Antibody edits against a Vibrio ezurae LprI-like protein

The target was the lysozyme inhibitor LprI-like N-terminal domain-containing protein from Vibrio ezurae.

Target sequence: MGMNDCYAKEYQSWDSELNRAYNALGGSNNEGLKIAQRDWIRFRDSQLNYLKAEFDNRQGTKWILEYDVLRNRLIKEQVERLQIIYHTDN

Starting Fv, numbered sequentially along each chain: VH: QVQLLESGAVLARPGTSVKISCKASGFTITDYAMHWVKQRPGQGLEWIGGNEPDDGDTMYDPKFQGRVTITADTSTSTVFMELSSLRSEDTAVYYCARVYFPSLAYWGQGTLVTVSS VL: DIQMTQSPSSLSASVGDRVTITCKASQDIKDDLSWYQQKPEKAPKSLIYYSDLLSDGVPSRFSGSGSGTDYTLTISSLQPEDFATYYCLQLRVLPATFGGGTKVEIK

The predicted pose of the binder on its target:
Amino acid sequence: MGMNDCYAKEYQSWDSELNRAYNALGGSNNEGLKIAQRDWIRFRDSQLNYLKAEFDNRQGTKWILEYDVLRNRLIKEQVERLQIIYHTDN
Amino acid sequence: QVQLLESGAVLARPGTSVKISCKASGFTITDYAMHWVKQRPGQGLEWIGGNEPDDGDTMYDPKFQGRVTITADTSTSTVFMELSSLRSEDTAVYYCARVYFPSLAYWGQGTLVTVSS
Amino acid sequence: DIQMTQSPSSLSASVGDRVTITCKASQDIKDDLSWYQQKPEKAPKSLIYYSDLLSDGVPSRFSGSGSGTDYTLTISSLQPEDFATYYCLQLRVLPATFGGGTKVEIK
């Protein structure tokens, strides 16, 4: 199993947790949450696009692993934010 | 790796029923809404139905007038769509898709159903 | 039900051209608009969601814009692999509804 496969499986696991937390808070029926989640997606993409733009044509492919690490960190942090809100209501 | 694998092509007669399967891998099917889309040969995309993202209840386009039933088997990670009282205009490719927020992010390969008299 | 009017129904363009496709909803769909690319005999592929967010792996020459009832997909520099039919979808109000599609042909 390669490191890229591990990172992709980790991301999908966080995505399942994110979707579960999002829906537990009302999902698409919660307009404020929907807007916040869209803004988070823009933030995630901006961070990853910045990394890609800075390092895409530099030494080798080292930055690809760092991209995967950052991608997983970004989604994990968002999951944790939504879980804090969920635990506060329960 | 997220993947949706649909069952094979079906040749059916008018008035019968067909049940199409959509086997999911790489995610837990109870965490995401699953929708179905119809496409007649040479024509556009048409939404059939799906579940609600937050409670799993099913919704159907009224155009299918109670002829469609969407179910799931979580033990096999499979979603099903059954279409009854088949007619020639039901000849189409049927896609399953995973909903992600306000989009159909991942699609099955499609199942061709041919209804011939 | 929300009516989605997509235009044009077809177009021909050259490699390198800027192409725009529009969808108009019969009521405000609050940016719950996505765009799909479908090549012959293939499943649709997600391009844009939430009106302007790029799906994973989609080239940056694709962009979405618009709000309210009026939405646009833009291909900034058409490539040979962009020959396809494009669809918009609203998921604001069930039943979800697709636009009629736009067939893009490369000269």

All structures and binding outcomes below were computed, not measured.

The first candidate carried VL Y50K/D52A in CDR-L2. Y50 had packed against target K34 and R38, and D52 had formed salt bridges with target R38 and R42. The pair was likely a large setback. No reliable pose emerged, perhaps because adding a lysine and removing an acid suited this basic patch poorly.

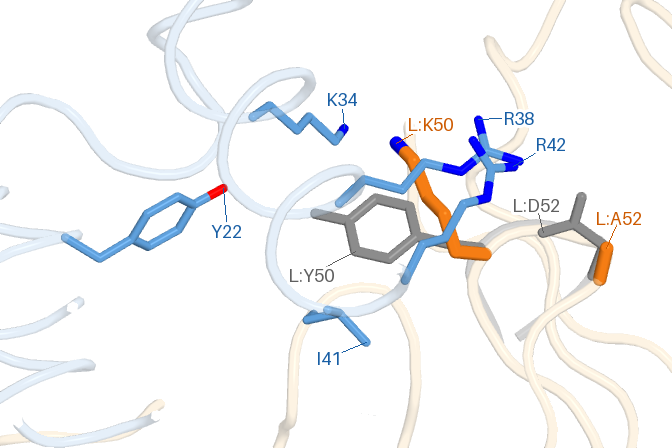
VL Y50K/D52A overlaid on the earlier pose near target K34, R38 and R42, with old side chains gray, new ones orange and target residues blue. Each close-up shows one of several predicted models, with close polar atoms joined by dashes; the text counts only contacts that most of the models share.

VH G26D (CDR-H1) came with VL L54I (CDR-L2), at positions that had grazed target Q12 and D45, respectively. This was probably a better binder, and it became the parent sequence. Both contacts stayed marginal and did not explain the gain.

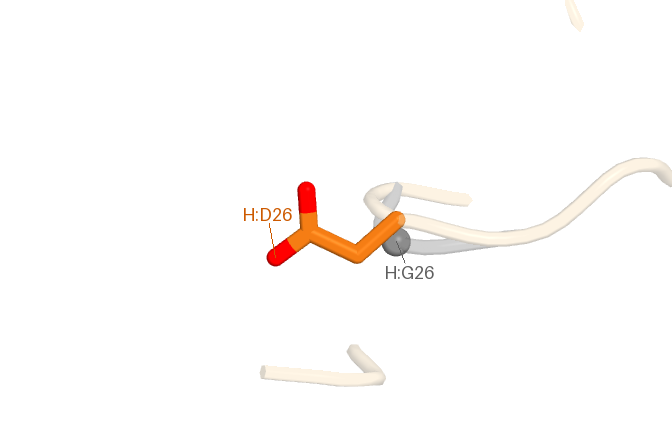
VH G26D, with no target residue near enough to draw.

VH F101Y/P102A changed CDR-H3, where F101 had packed against target Y22, Q37 and I41 and P102 had made no stable contact. The substitutions were predicted to enhance affinity and were carried forward. Y101 kept the packing and added a hydrogen bond to target Q37, A102 brushed target S28, and VH Y100 engaged target D15. The new hydroxyl or a more flexible loop may have helped.

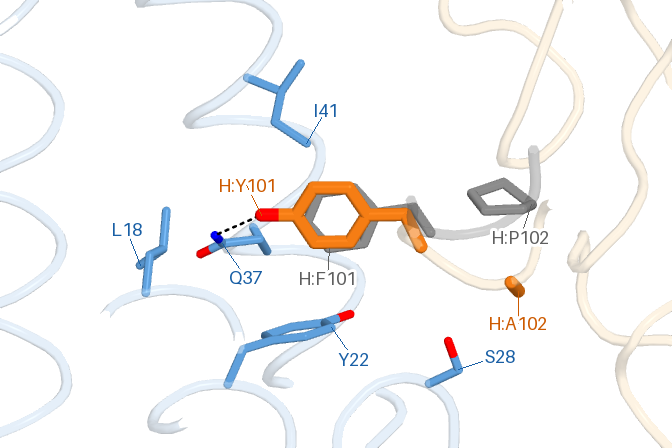
VH F101Y/P102A among target Y22, S28, Q37 and I41.

VH D26G was paired with VL L53I. D26 had grazed target Q12, while L53, in CDR-L2, had rested on target R38, I41 and R42. This was likely a setback. I53 lost the R38 contact, so its different branching may have fitted less well, though the reversion could also have contributed.

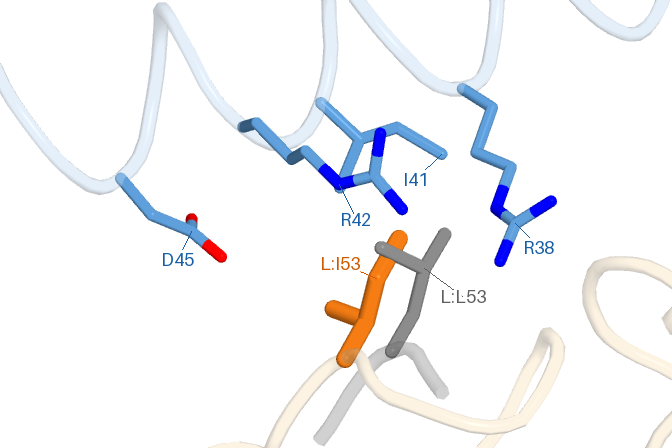
VL L53I beside target R38, I41 and R42.

Next came VH Y32L (CDR-H1) with VL R92Y (CDR-L3). Y32 had hydrogen-bonded to target Q12, D15 and S16 and packed on S16 and N19; R92 had bonded to target S28 and E31. Binding was probably unchanged. Neither replacement held a contact, but gains elsewhere, including VH Y100 against target N19, may have compensated.

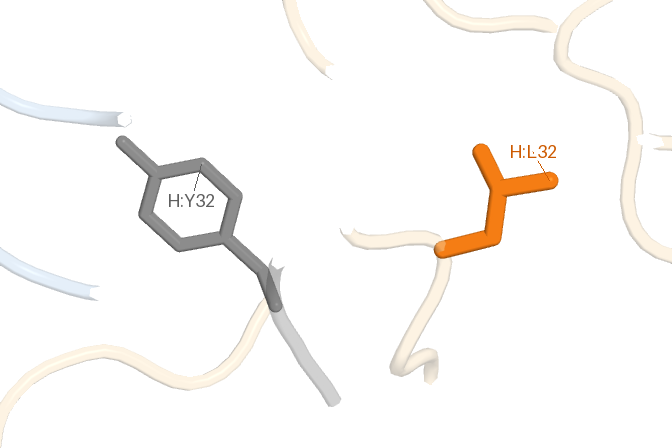
VH Y32L, with the old binder overlaid on the new pose and no target residue near enough to draw.

VH F27S/D31Q altered CDR-H1. F27 had packed on target Q12, and D31 had contacted target S16 and N19 and formed a salt bridge with R20. The predicted effect on affinity was neutral. S27 lost contact, while Q31 kept hydrogen bonds to S16 and N19 and packed on R20, suggesting that the charge was dispensable.

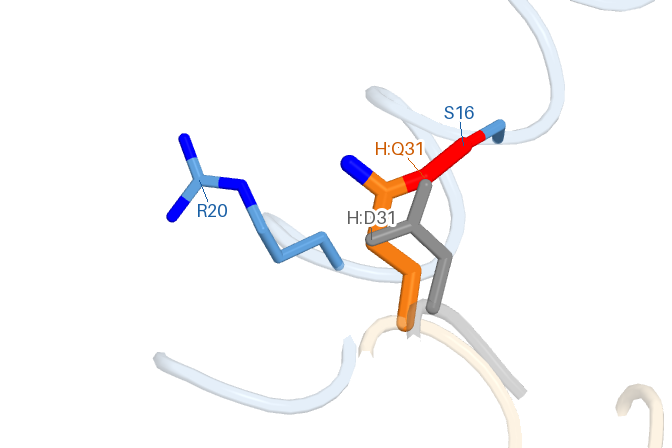
VH D31Q beside target S16 and R20.

VH Y100W/Y101D replaced the CDR-H3 tyrosines, the first bonded to target D15 and the second lying against target Y22, Q37 and I41. This was likely a major setback. W100 packed on I41 instead of D15, and D101 only skimmed target Y22 and K34. A small, charged side chain was presumably a poor substitute on this partly hydrophobic surface.

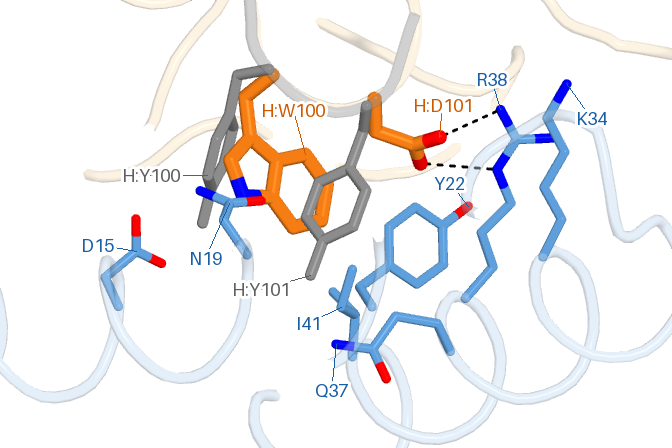
VH Y100W/Y101D with target D15, Y22, Q37 and I41.

VH A102S and VL S51K (CDR-L2) changed residues that had lightly touched target S28 and R38, respectively. The candidate was probably a worse binder. S102 gained a hydrogen bond to S28, but K51 put a positive charge near R38, and repulsion may have outweighed that bond.

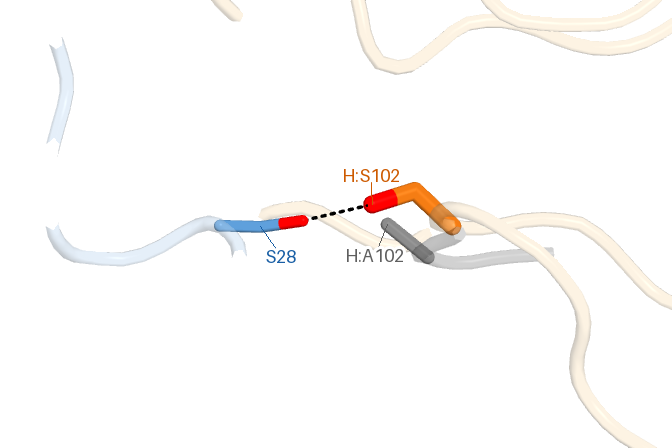
VH A102S beside target S28.

VH A102Y was combined with VL D31E (CDR-L1). A102 had brushed target S28, and D31 had packed and formed a salt bridge with target R38. Predicted affinity fell sharply. Y102 packed on S28, but E31 lost the bridge despite keeping its charge. The longer acid may have been misplaced, or the tyrosine too bulky.

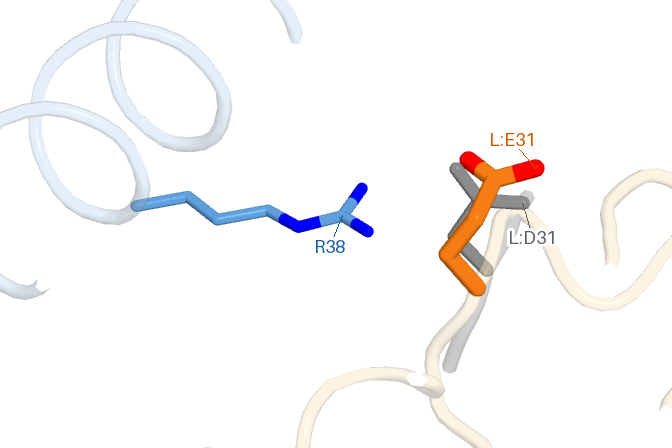
VL D31E beside target R38.

VH Y32F/Y100Q replaced two tyrosines that had both hydrogen-bonded to target D15, with Y32 also reaching target Q12, S16 and N19. The pair was likely an improvement and became the parent sequence. F32 kept the packing on S16 and N19 without the hydrogen bonds, while Q100 bonded to D15. The smaller side chains may have eased crowding, though neither edit was tested alone.

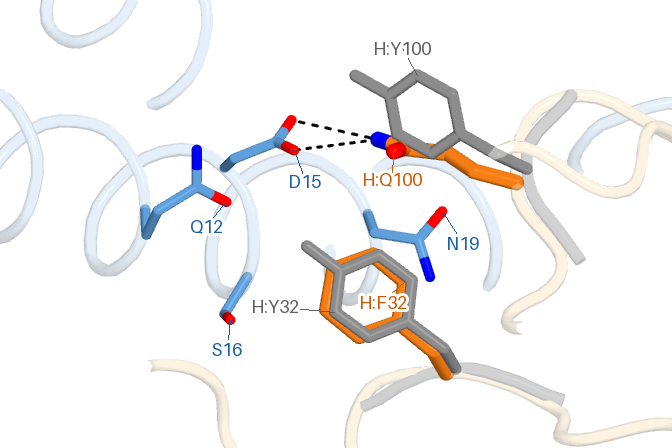
VH Y32F/Y100Q with target Q12, D15, S16 and N19.

VL Y50F/D52G returned to CDR-L2. Y50 now hydrogen-bonded to target Y22 and S28 besides packing on K34 and R38, and D52 still bridged target R38 and R42. This was probably a weaker binder. F50 kept the K34 and R38 packing but lost its hydrogen bonds, and G52 made no lasting contact, suggesting that the ring alone was insufficient.

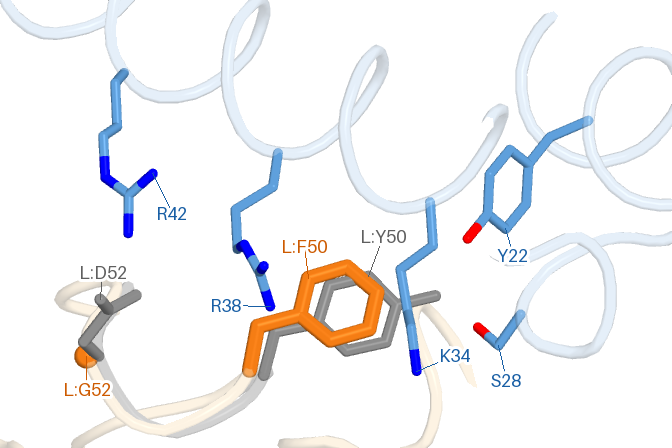
VL Y50F/D52G with target Y22, S28, K34, R38 and R42.

VH D26G/D54V removed two peripheral acids, D26 near target K9 and Q12, and D54 (CDR-H2) near target N23 and A24. The substitutions were predicted to be neutral. VH G26 still grazed Q12, and V54 packed on target G26. Tolerance of the reversion here pointed toward VL L53I as the cause of the earlier loss.

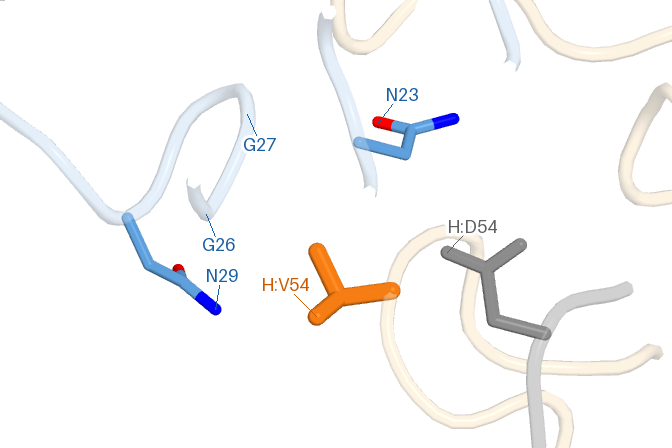
VH D54V near target N23 and G26, with the old binder overlaid on the new pose.

VH Y101L/Y106P changed CDR-H3, where Y101 had spanned target Y22, Q37 and I41 and Y106 had skimmed target Q12. It was likely a large setback. L101 reached only Y22, and P106 had no stable contact. Leucine apparently could not cover the ring's footprint, although proline may also have distorted the loop.

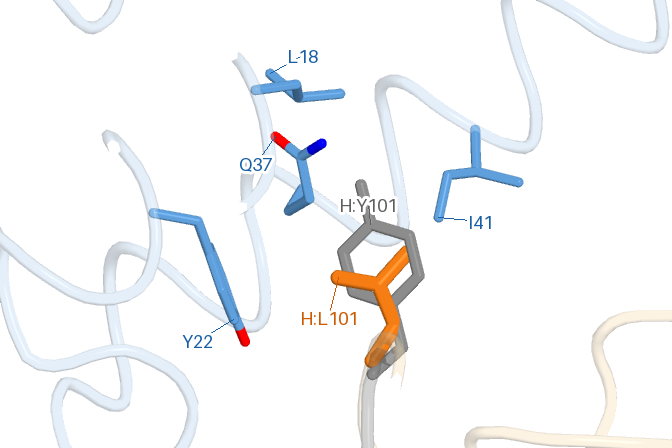
VH Y101L with target Y22, Q37 and I41.

VH Y101E with VL Y50S replaced the rings lying against target Y22, Q37 and I41 and against target S28, K34 and R38, respectively. This was probably a far worse binder. E101 retained only I41, and S50 only hydrogen bonds to R38. Polar contacts seemingly could not replace broad aromatic packing.

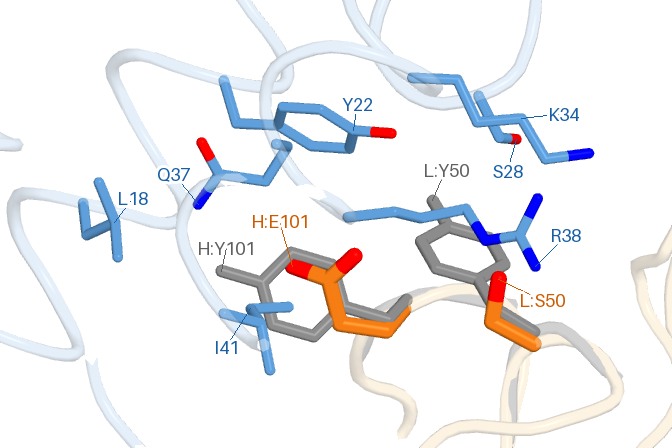
VH Y101E and VL Y50S with target Y22, K34, Q37, R38 and I41.

In VH D54V/A105Q, D54 had grazed target N23 and A24, and A105, in CDR-H3, had lacked a stable contact. Predicted affinity was about the same. V54 again packed on target G26, apparently to little effect, and Q105 found no partner.

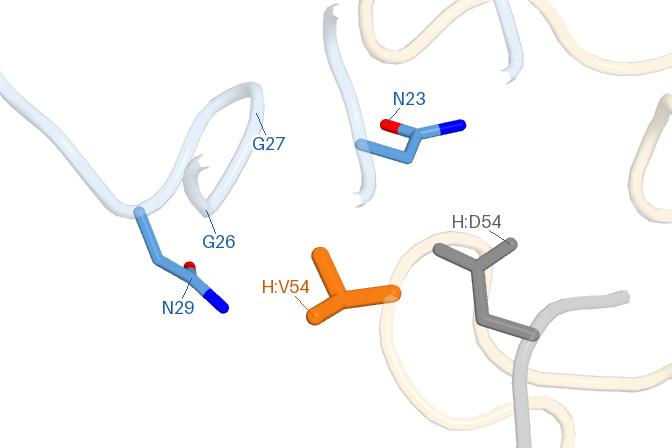
VH D54V near target G26 and N29, with the old binder overlaid on the new pose.

VH D26F/D54S changed the acids bordering target K9 and Q12 and target N23 and A24. It was likely a wash. F26 packed on K9 and S54 lost contact, consistent with a permissive rim.

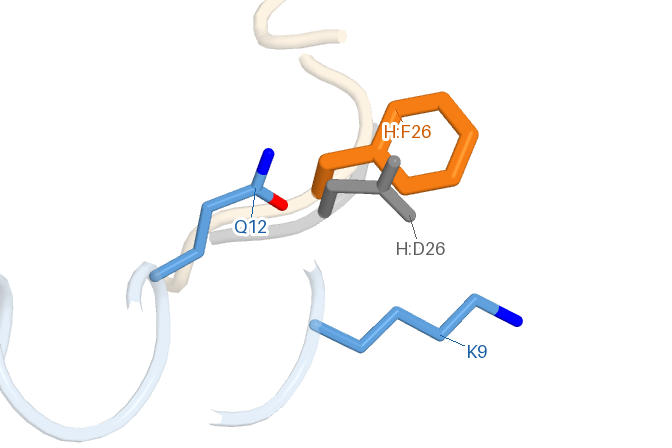
VH D26F beside target K9 and Q12.

VL I54T/D56S edited CDR-L2. I54 had brushed target D45, and D56 had formed a salt bridge with target R71 while lying close to D45. The change was probably neutral. Neither replacement kept a contact, and relief of repulsion from D45 may have offset the lost bridge.

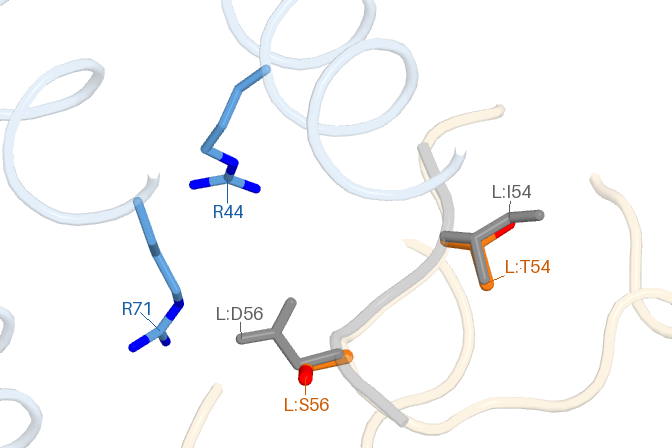
VL I54T/D56S near target R44 and R71.

In VH D31Y/D54T, D31 had contacted target S16, N19 and R20, and D54 had skimmed target N23 and A24. The substitutions left predicted affinity about level. Y31 packed on target S16, E17 and R20 and hydrogen-bonded to N19 and R20, plausibly making up for the salt bridge. T54 made no stable contact.

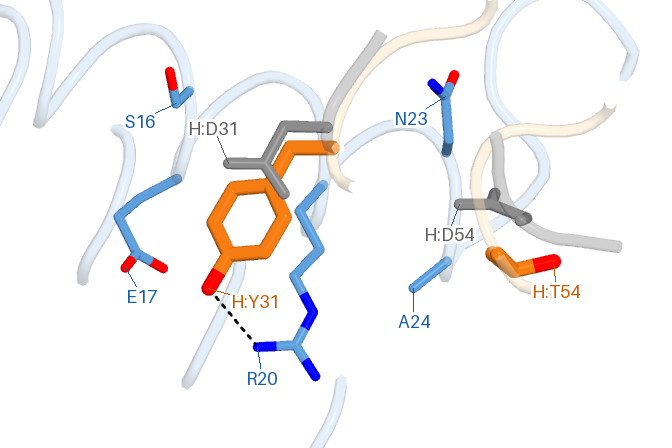
VH D31Y/D54T with target S16, E17, R20, N23 and A24.

The best design carried VH G26D/Y32F/Y100Q/F101Y/P102A and VL L54I. It was predicted to bind far better than the start, with a confidently modelled interface.

Final sequence: VH: QVQLLESGAVLARPGTSVKISCKASDFTITDFAMHWVKQRPGQGLEWIGGNEPDDGDTMYDPKFQGRVTITADTSTSTVFMELSSLRSEDTAVYYCARVQYASLAYWGQGTLVTVSS VL: DIQMTQSPSSLSASVGDRVTITCKASQDIKDDLSWYQQKPEKAPKSLIYYSDLISDGVPSRFSGSGSGTDYTLTISSLQPEDFATYYCLQLRVLPATFGGGTKVEIK

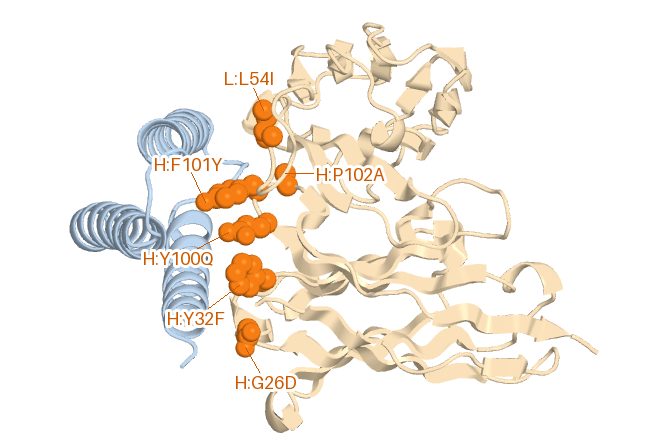
The final complex, with the target pale blue, the binder pale orange and side chains differing from the start as orange spheres.

The predictions favored two central tyrosines: VH Y101 against target Y22, Q37 and I41, and VL Y50 against target K34 and R38, with hydrogen bonds to Y22 and S28. Around the basic patch of target K34, R38 and R42, they favored aspartates at VL 31 and 52 and leucine at VL 53, with VL D32 supplying an untested salt bridge. Near target D15, S16 and N19, they favored phenylalanine at VH 32 together with glutamine at VH 100, beside the unedited VH R98 salt bridge.

Candidates scored poorly in the models when they lost either central ring, put lysine near target R38, or lengthened or removed the aspartates facing it, though all such edits came in pairs. Alanine remained the preferred residue at VH 102. VH 26, 31 and 54 and VL 56 appeared tolerant, and extra contacts at the rim brought no clear predicted gain.